Shaping a nanobody against ribosomal protein uL11

The target is uL11, a protein of the large ribosomal subunit, from Thermoplasma volcanium. The site is a mostly helical surface of charged and nonpolar side chains, together with the chain's C-terminal end.

Target sequence: MAQSVKTMVEGGKATTGPPIGPALGPLGLNVAQVVKEINEKTKEFQGMQVPVTVTVIDPETKKYEITVGVPPTSALLKKELGLEKGASKKKEAVAGNATLEQIKNVAIKKMPSMLAKDLKSAVLEVLGTCVAMGINVEGKDPKEVQKLIKSGQIKIEQ

Starting nanobody: QVQLVESGGGLVQAGGSLRLSCAASGIRIIYSNLAWYRQDPGKQRALVARIRLGGRPNYDDSVKGRFTISRDNAKNTVHLQMNSLKPEDTAVYYCNAKNLLTRTDYWGQGTQVTVSS

Co-folded model of the target and the binder:
Amino acid sequence: MAQSVKTMVEGGKATTGPPIGPALGPLGLNVAQVVKEINEKTKEFQGMQVPVTVTVIDPETKKYEITVGVPPTSALLKKELGLEKGASKKKEAVAGNATLEQIKNVAIKKMPSMLAKDLKSAVLEVLGTCVAMGINVEGKDPKEVQKLIKSGQIKIEQ
Amino acid sequence: QVQLVESGGGLVQAGGSLRLSCAASGIRIIYSNLAWYRQDPGKQRALVARIRLGGRPNYDDSVKGRFTISRDNAKNTVHLQMNSLKPEDTAVYYCNAKNLLTRTDYWGQGTQVTVSS
């Protein structure tokens, strides 16, 4: 039965400290090498918390597998809108308003982890997260934007 | 600088197989629609196979069942497995990536596939 360590890392900035080091060191894995691979696989998510799972395939041979998730849609939205700590605040970003292009960008980045089969469906899913977060889209209620997309009044081309 | 480089073309007898590869640099194909096109002399490029982001492969009728497009996001490559090749498959084959984040089409230089009788 495979053992695994699940954690959140800041993209590109994983360290050998807790929880990775203490979980894997006693198993005899090369913690420094594992962290190096995590950072190579997560560097595109710099500035975001990224889910990472390290699975020990065979403790005898010290084989392991690293699985990198896509950040939560809420984190991608915050990054896209500049709502994270340290970002320059813009009035429209602070008020929780996104452009349709920003929504598309989040959807594209999330699609590898979604069941959605096309960009239109992925955008509708991201708009659902905007409802939960209180983020308007093009100055409108995201539910209204969803209706406009479903009716064809707003076209999402892929 | 974005670059797509095709390889794996060449001369093969009818009934044979080839595997075309397209290595991308400067973009990540995980966010791209990917395709293979062919071009005959004096004609426009024609779609052979496509795999859209999140979608299933789609094929021209003339190659369905014989060709398989696949993507390897980890290696940043796209492939075209060409089985049961016919002389009619002779053409220059081009790799295409439409990156949805940059909204830009990228093309490789092409690789020649020649199928002899």
């Amino acid at each position: 039965m495979a053992q695994s360590v699940k954690t959140m890392v800041e993209g590109g900035k994983a360290t050998t400290g807790p929880p990775i080091g203490p979980a894997l060191g006693p198993l005899g894995l090369n913690v420094a090498q594992v962290v190096k691979e995590i950072n190579e696989k997560t560097k595109e998510f710099q500035g975001m918390q990224v889910p990472v799972t390290v699975t020990v395939i065979d403790p005898e041979t010290k084989k392991y597998e690293i699985t990198v998730g896509v950040p939560p849609t809420s984190a991608l939205l915050k990054k896209e809108l500049g709502l994270e700590k340290g970002a320059s605040k813009k009035k429209e970003a602070v008020a929780g308003n996104a452009t349709l292009e920003q929504i598309k960008n989040v959807a594209i980045k999330k699609m590898p982890s979604m069941l959605a089969k096309d960009l239109k469906s992925a955008v509708l899913e991201v708009l659902g997260t905007c409802v939960a977060m209180g983020i308007n889209v093009e100055g409108k209620d995201p539910k209204e934007v969803q209706k406009l997309i479903k009716s064809g009044q707003i076209k999402i081309e892929q | 600088q974005v670059q797509l480089v095709e390889s794996g073309g060449g001369l093969v007898q009818a009934g044979g197989s080839l595997r075309l590869s397209c290595a991308a640099s400067g973009i990540r194909i995980i966010y791209s629609n990917l395709a293979w096109y062919r071009q005959d002399p004096g004609k426009q490029r024609a779609l052979v196979a496509r795999i859209r982001l999140g979608g299933r492969p789609n094929y021209d009728d003339s190659v369905k069942g014989r060709f398989t497009i696949s993507r390897d996001n980890a290696k940043n490559t796209v492939h075209l497995q060409m089985n049961s090749l016919k002389p009619e498959d002779t053409a220059v084959y081009y790799c295409n990536a439409k990156n949805l984040l940059t909204r830009t089409d990228y093309w490789g230089q092409g690789t020649q596939v020649t199928v002899s009788s």

Numbering runs sequentially along each chain, not by an antibody scheme. All structures and binding outcomes here are computer predictions, not measurements.

At the start, the nanobody's CDR1 loop meets target Glu44, Ile108, Lys109 and Pro112. CDR2 reaches target Met111 and Gln158, while CDR3 lies against target Glu101, Asn105, Ile108, Lys109 and Gln158. Each variant mutates the template, the best nanobody so far, and is compared with it.

We begin in CDR1 with Arg28Ser and Tyr31Arg. Arg28 forms a salt bridge with target Glu44, while Tyr31 hydrogen-bonds to that glutamate and rests on Ile108, Lys109 and Pro112. The predicted effect is positive, and both mutations enter the template. Ser28 has no stable contact, but Arg31 takes over the salt bridge, keeps the packing and hydrogen-bonds to the target backbone at Ile108 and Lys109. Its long stem and charged tip probably suit this mixed surface.

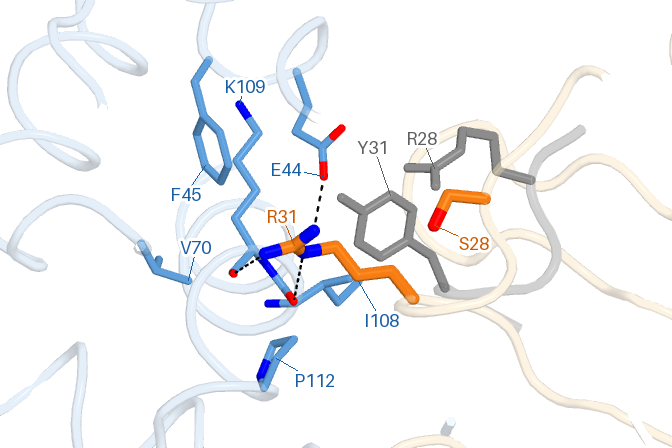
Tyr31Arg and Arg28Ser near target Glu44, Ile108, Lys109 and Pro112, with old side chains gray, new ones orange and target residues blue. Here and below, any dashes link polar atoms that lie close in one sampled model; a bond that most other predictions lack is treated as absent in the text.

Gly54Asn changes a CDR2 residue that grazes target Met111, Ala116 and Lys117, while Leu101Ala shortens a CDR3 side chain resting on Asn105, Ile108 and Lys109. The pair is predicted to weaken binding greatly, and no reliable pose emerges. Lost leucine packing is a plausible cause, though asparagine may also fit poorly.

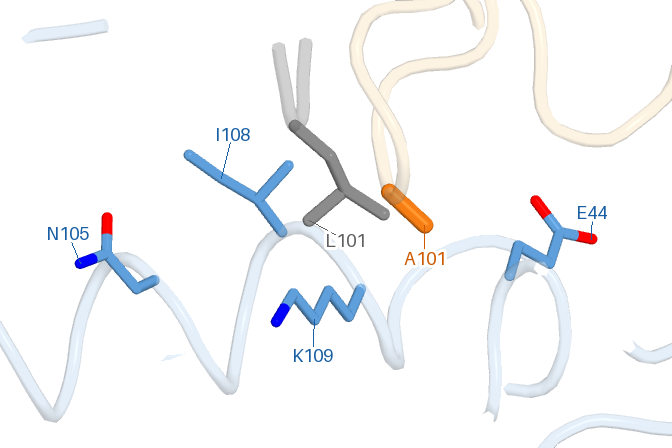
Leu101Ala beside target Glu44, Asn105, Ile108 and Lys109.

Arg31Tyr restores the original residue opposite target Glu44, and Arg52Gly removes a CDR2 side chain from a residue that packs and hydrogen-bonds with target Gln158. The predicted effect is strongly negative. The model cannot place this variant with confidence, perhaps because two contact points suffer together.

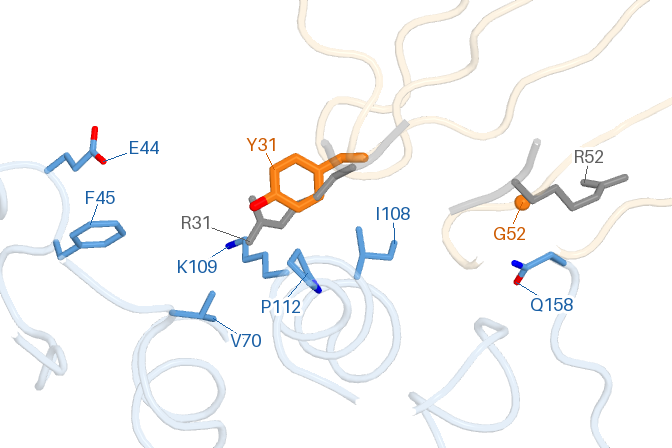
Arg31Tyr and Arg52Gly with target Glu44, Ile108, Lys109, Pro112 and Gln158.

Arg31Gly removes the side chain bridging to target Glu44, and Leu100Asn makes a CDR3 contact with target Ile108 polar. This is predicted to impair binding severely, leaving no dependable pose. Both old residues cover Ile108, whose nonpolar surface glycine and asparagine probably serve poorly.

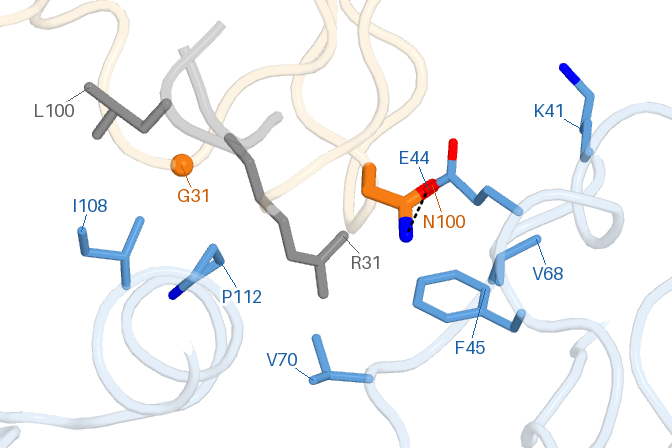
Arg31Gly and Leu100Asn near target Glu44, Phe45, Ile108 and Pro112.

Ile29Phe alters a CDR1 residue with no lasting target contact, and Arg31Tyr again replaces the partner of target Glu44. Predicted binding weakens sharply. Phe29 makes no stable contact, while Tyr31 packs and hydrogen-bonds to Glu44 but lacks the salt bridge and backbone bonds. Hydrogen bonds from Leu53 and Arg103 to the target also disappear. With Arg28 already gone, Glu44 probably misses a charged partner, although Phe29 could disturb the loop too.

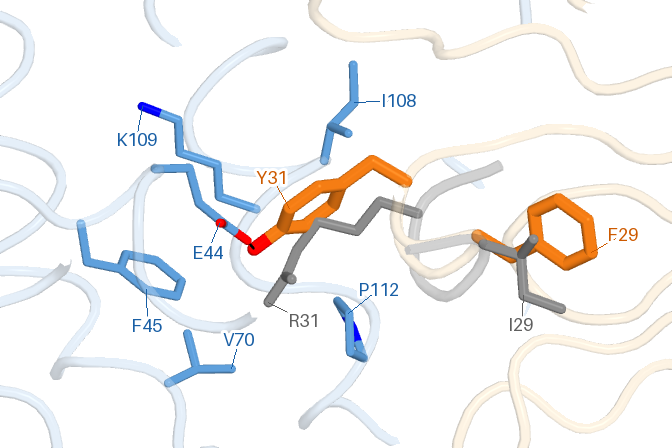
Arg31Tyr and Ile29Phe near target Glu44, Ile108, Lys109 and Pro112.

Asn33Asp puts a negative charge on a CDR1 residue that brushes target Gln158, and Leu101Pro replaces the leucine against target Asn105, Ile108 and Lys109. The predicted effect is strongly negative, and the pose is uncertain. Proline may bend CDR3, and aspartate may be unwelcome near the target's C-terminal carboxylate.

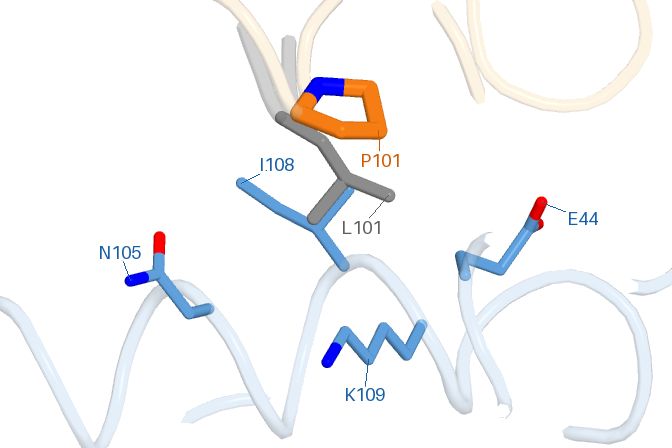
Leu101Pro, laid onto the template's pose, with target Glu44, Asn105, Ile108 and Lys109.

Leu101Ile reshapes that same leucine, while Arg103Tyr replaces a CDR3 residue that forms a salt bridge with target Glu101 and a hydrogen bond with Asn105. Together they are predicted to impair binding greatly, with no convincing pose. Tyrosine cannot supply the charge, and isoleucine's earlier branch may fit less well.

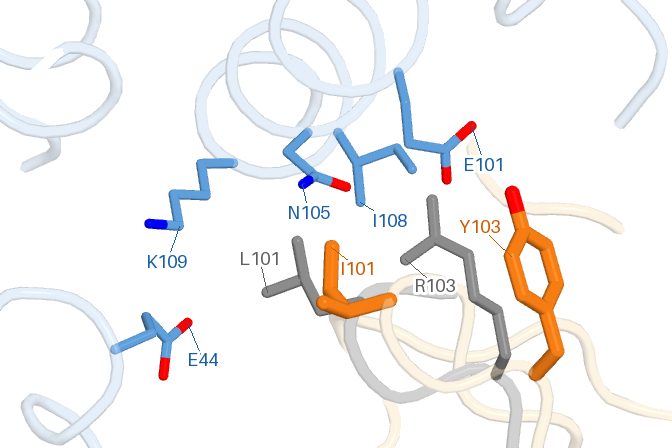
Leu101Ile and Arg103Tyr, laid onto the template's pose, with target Glu101, Asn105, Ile108 and Lys109.

Arg31Ser and Arg103Lys change the arginines paired with target Glu44 and Glu101, respectively. This variant is predicted to weaken binding substantially. Lys103 keeps its salt bridge but not the bond to Asn105, and Ser31 only skims Ile108. The shrunken contact at position 31 looks like the larger loss.

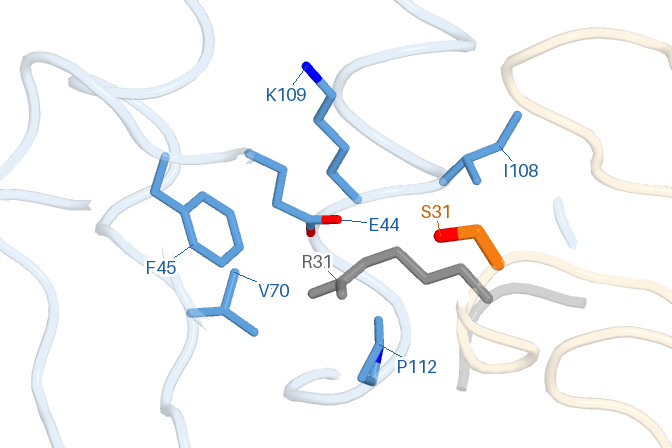
Arg31Ser near target Glu44, Ile108, Lys109 and Pro112.

Leu53Met changes a CDR2 residue that lies on target Met111 and makes a backbone hydrogen bond to Gln158. It comes with Lys98Arg, at a CDR3 position without stable target contact. The pair is predicted to strengthen binding and is carried forward. Met53 keeps those contacts and adds target Ile108 and Pro112, while Arg98 stays off the target. Elsewhere, the nanobody's Arg56 gains a salt bridge to target Asp118, and Arg103 loses its bond to Asn105. Methionine's flexible reach across the nonpolar patch may explain the gain.

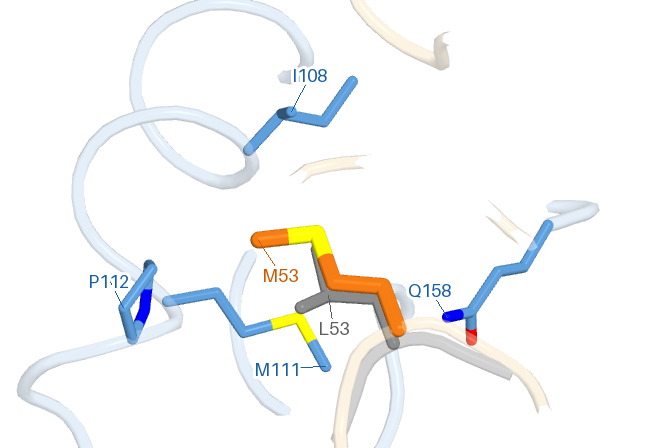
Leu53Met with target Ile108, Met111, Pro112 and Gln158.

Met53Gln makes that contact polar, and Leu100Val shortens a side chain now touching target Ile108 and Gln158. The predicted effect is heavily negative, with no trustworthy pose. Glutamine is about as long as methionine but probably suits the greasy patch less, and valine may fall short of Ile108.

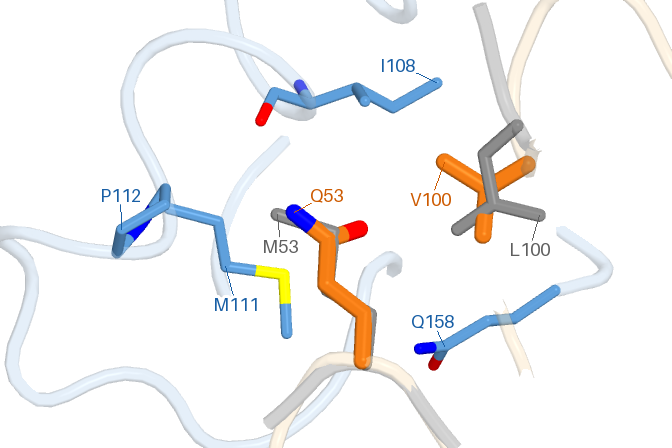
Met53Gln and Leu100Val, laid onto the template's pose, with target Ile108, Met111, Pro112 and Gln158.

Arg52Tyr replaces a residue resting against target Gln158, and Thr102Ser trims a CDR3 residue with no persistent target contact. This variant is predicted to improve binding and becomes the template. Tyr52 still lies against Gln158, and Ser102 makes no stable contact. Arg31 adds packing with target Phe45, while Met53 loses its backbone bond to Gln158. These small shifts do not clearly explain the gain.

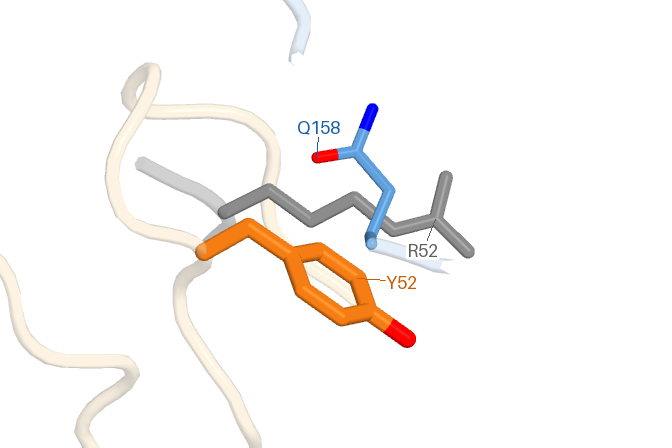
Arg52Tyr beside target Gln158.

Arg31Ala cuts back the side chain spanning target Glu44, Phe45, Ile108, Lys109 and Pro112, while Asn33Pro changes a residue just touching target Gln158. Predicted binding is much weaker, and the model settles on no pose. Alanine cannot reproduce arginine's network, and proline may strain the backbone.

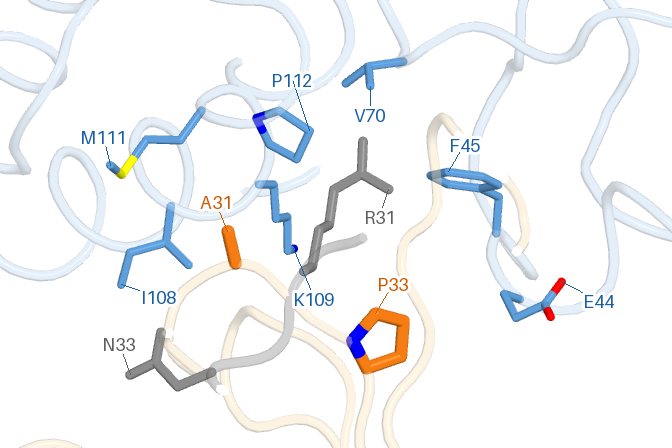
Arg31Ala and Asn33Pro near target Glu44, Phe45, Ile108, Lys109 and Pro112.

Ile30Tyr enlarges a CDR1 residue sitting on target Pro112, and Leu100Ser changes the leucine on target Ile108. The combination is predicted to impair binding badly, and its placement is unreliable. Serine likely leaves Ile108 less covered, while tyrosine may be too bulky.

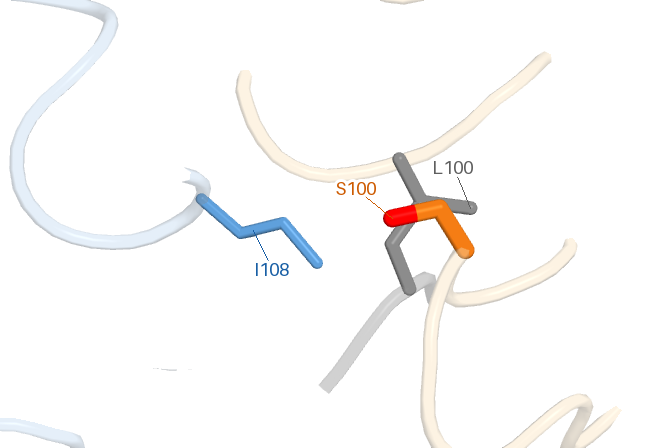
Leu100Ser, laid onto the template's pose, beside target Ile108.

Leu101Ala shortens the side chain now against target Glu44, Asn105, Ile108 and Lys109, and Arg103Lys alters the partner of target Glu101. The predicted effect is large and negative. Ala101 scarcely reaches Ile108, Lys103 holds no stable contact, and Met53 loses target Pro112. Lysine kept the salt bridge in an earlier variant, so it may depend on neighboring packing to stay in reach.

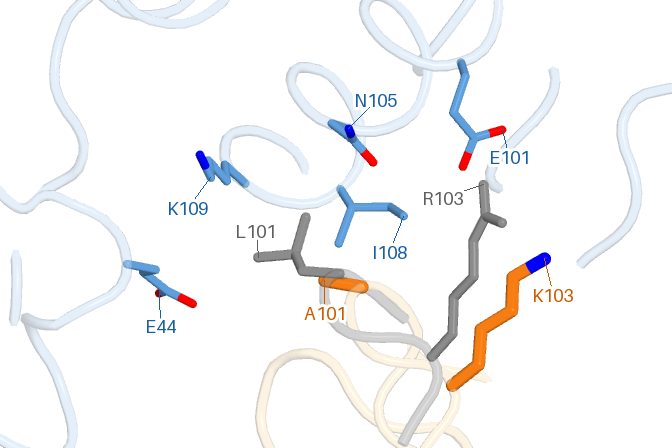
Leu101Ala and Arg103Lys with target Glu44, Glu101, Asn105, Ile108 and Lys109.

Ile30Leu reshapes the contact with target Pro112, while Leu101Tyr puts a ring where leucine meets target Ile108 and its neighbors. These mutations are predicted to weaken binding considerably, with no credible pose. Since smaller, larger and differently branched residues at 101 all accompany losses, leucine's shape may matter.

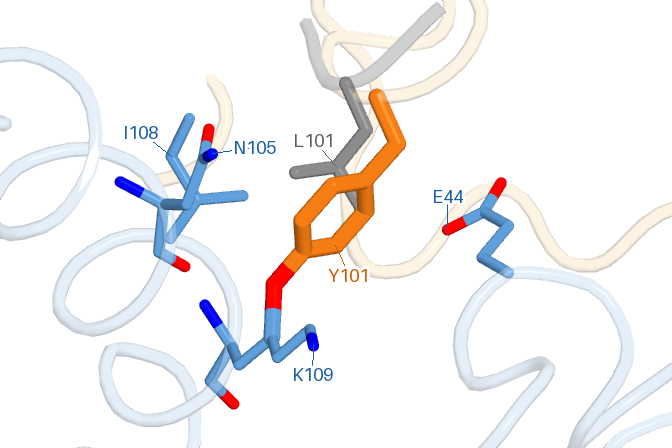
Leu101Tyr near target Glu44, Asn105, Ile108 and Lys109.

Arg31Asn and Arg103Asn put short, neutral amides in place of the partners of target Glu44 and Glu101. The predicted effect is severely negative, and the pose is unresolved. Giving up both salt bridges, along with Arg31's reach, is the likely cause.

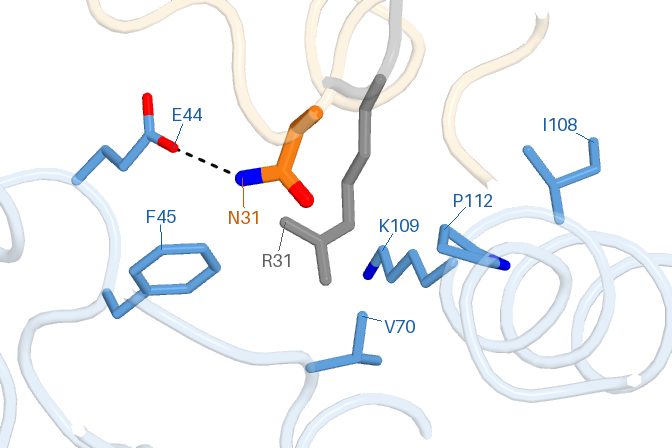
Arg31Asn near target Glu44, Phe45, Ile108, Lys109 and Pro112.

Arg56Tyr changes a CDR2 residue that no longer has a stable target contact, and Arg103Met replaces the partner of target Glu101. This is predicted to impair binding greatly, leaving the pose in doubt. Methionine offers length without charge, which suggests the salt bridge matters, though Tyr56 may contribute.

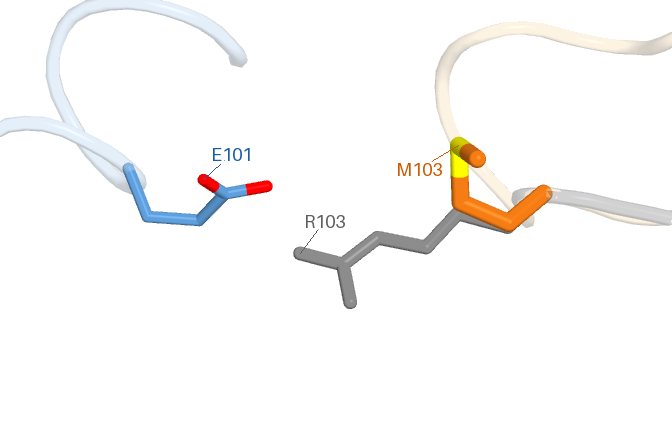
Arg103Met, laid onto the template's pose, beside target Glu101.

The best design carries Arg28Ser, Tyr31Arg, Arg52Tyr, Leu53Met, Lys98Arg and Thr102Ser. It is predicted to bind far better than the start, with a confidently modelled interface in which Ser28 also touches target Lys41 and framework Ala74 touches target Glu65.

Final nanobody: QVQLVESGGGLVQAGGSLRLSCAASGISIIRSNLAWYRQDPGKQRALVARIYMGGRPNYDDSVKGRFTISRDNAKNTVHLQMNSLKPEDTAVYYCNARNLLSRTDYWGQGTQVTVSS

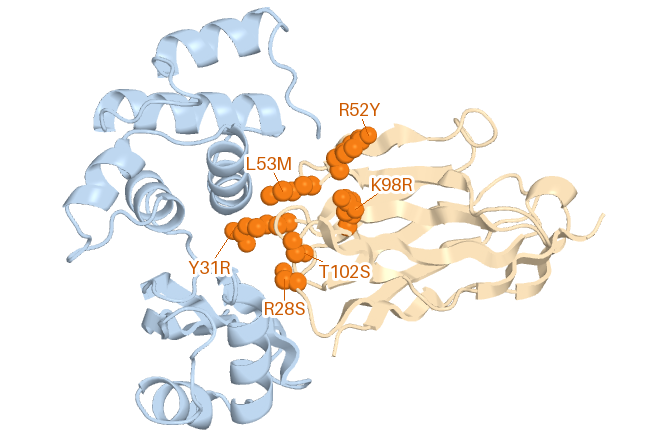
The whole final complex, with the target pale blue, the nanobody pale orange and side chains that differ from the start as orange spheres.

The predictions favor a binder that covers the target's nonpolar patch at Ile108, Met111 and Pro112 and pairs with the glutamates beside it. Mutations always came in twos, so each position's role is an inference. Nanobody position 31 appears central, with arginine bridging to target Glu44 while packing and bonding to the helix backbone. Arginine at 103 serves target Glu101. Leucines at 100 and 101, methionine at 53 and isoleucine at 30 supply the nonpolar cover, and tyrosine at 52 suits target Gln158. The predictions argue against shortening or neutralizing Arg31 and Arg103, putting polar residues at 53 or 100, and changing the shape of Leu101.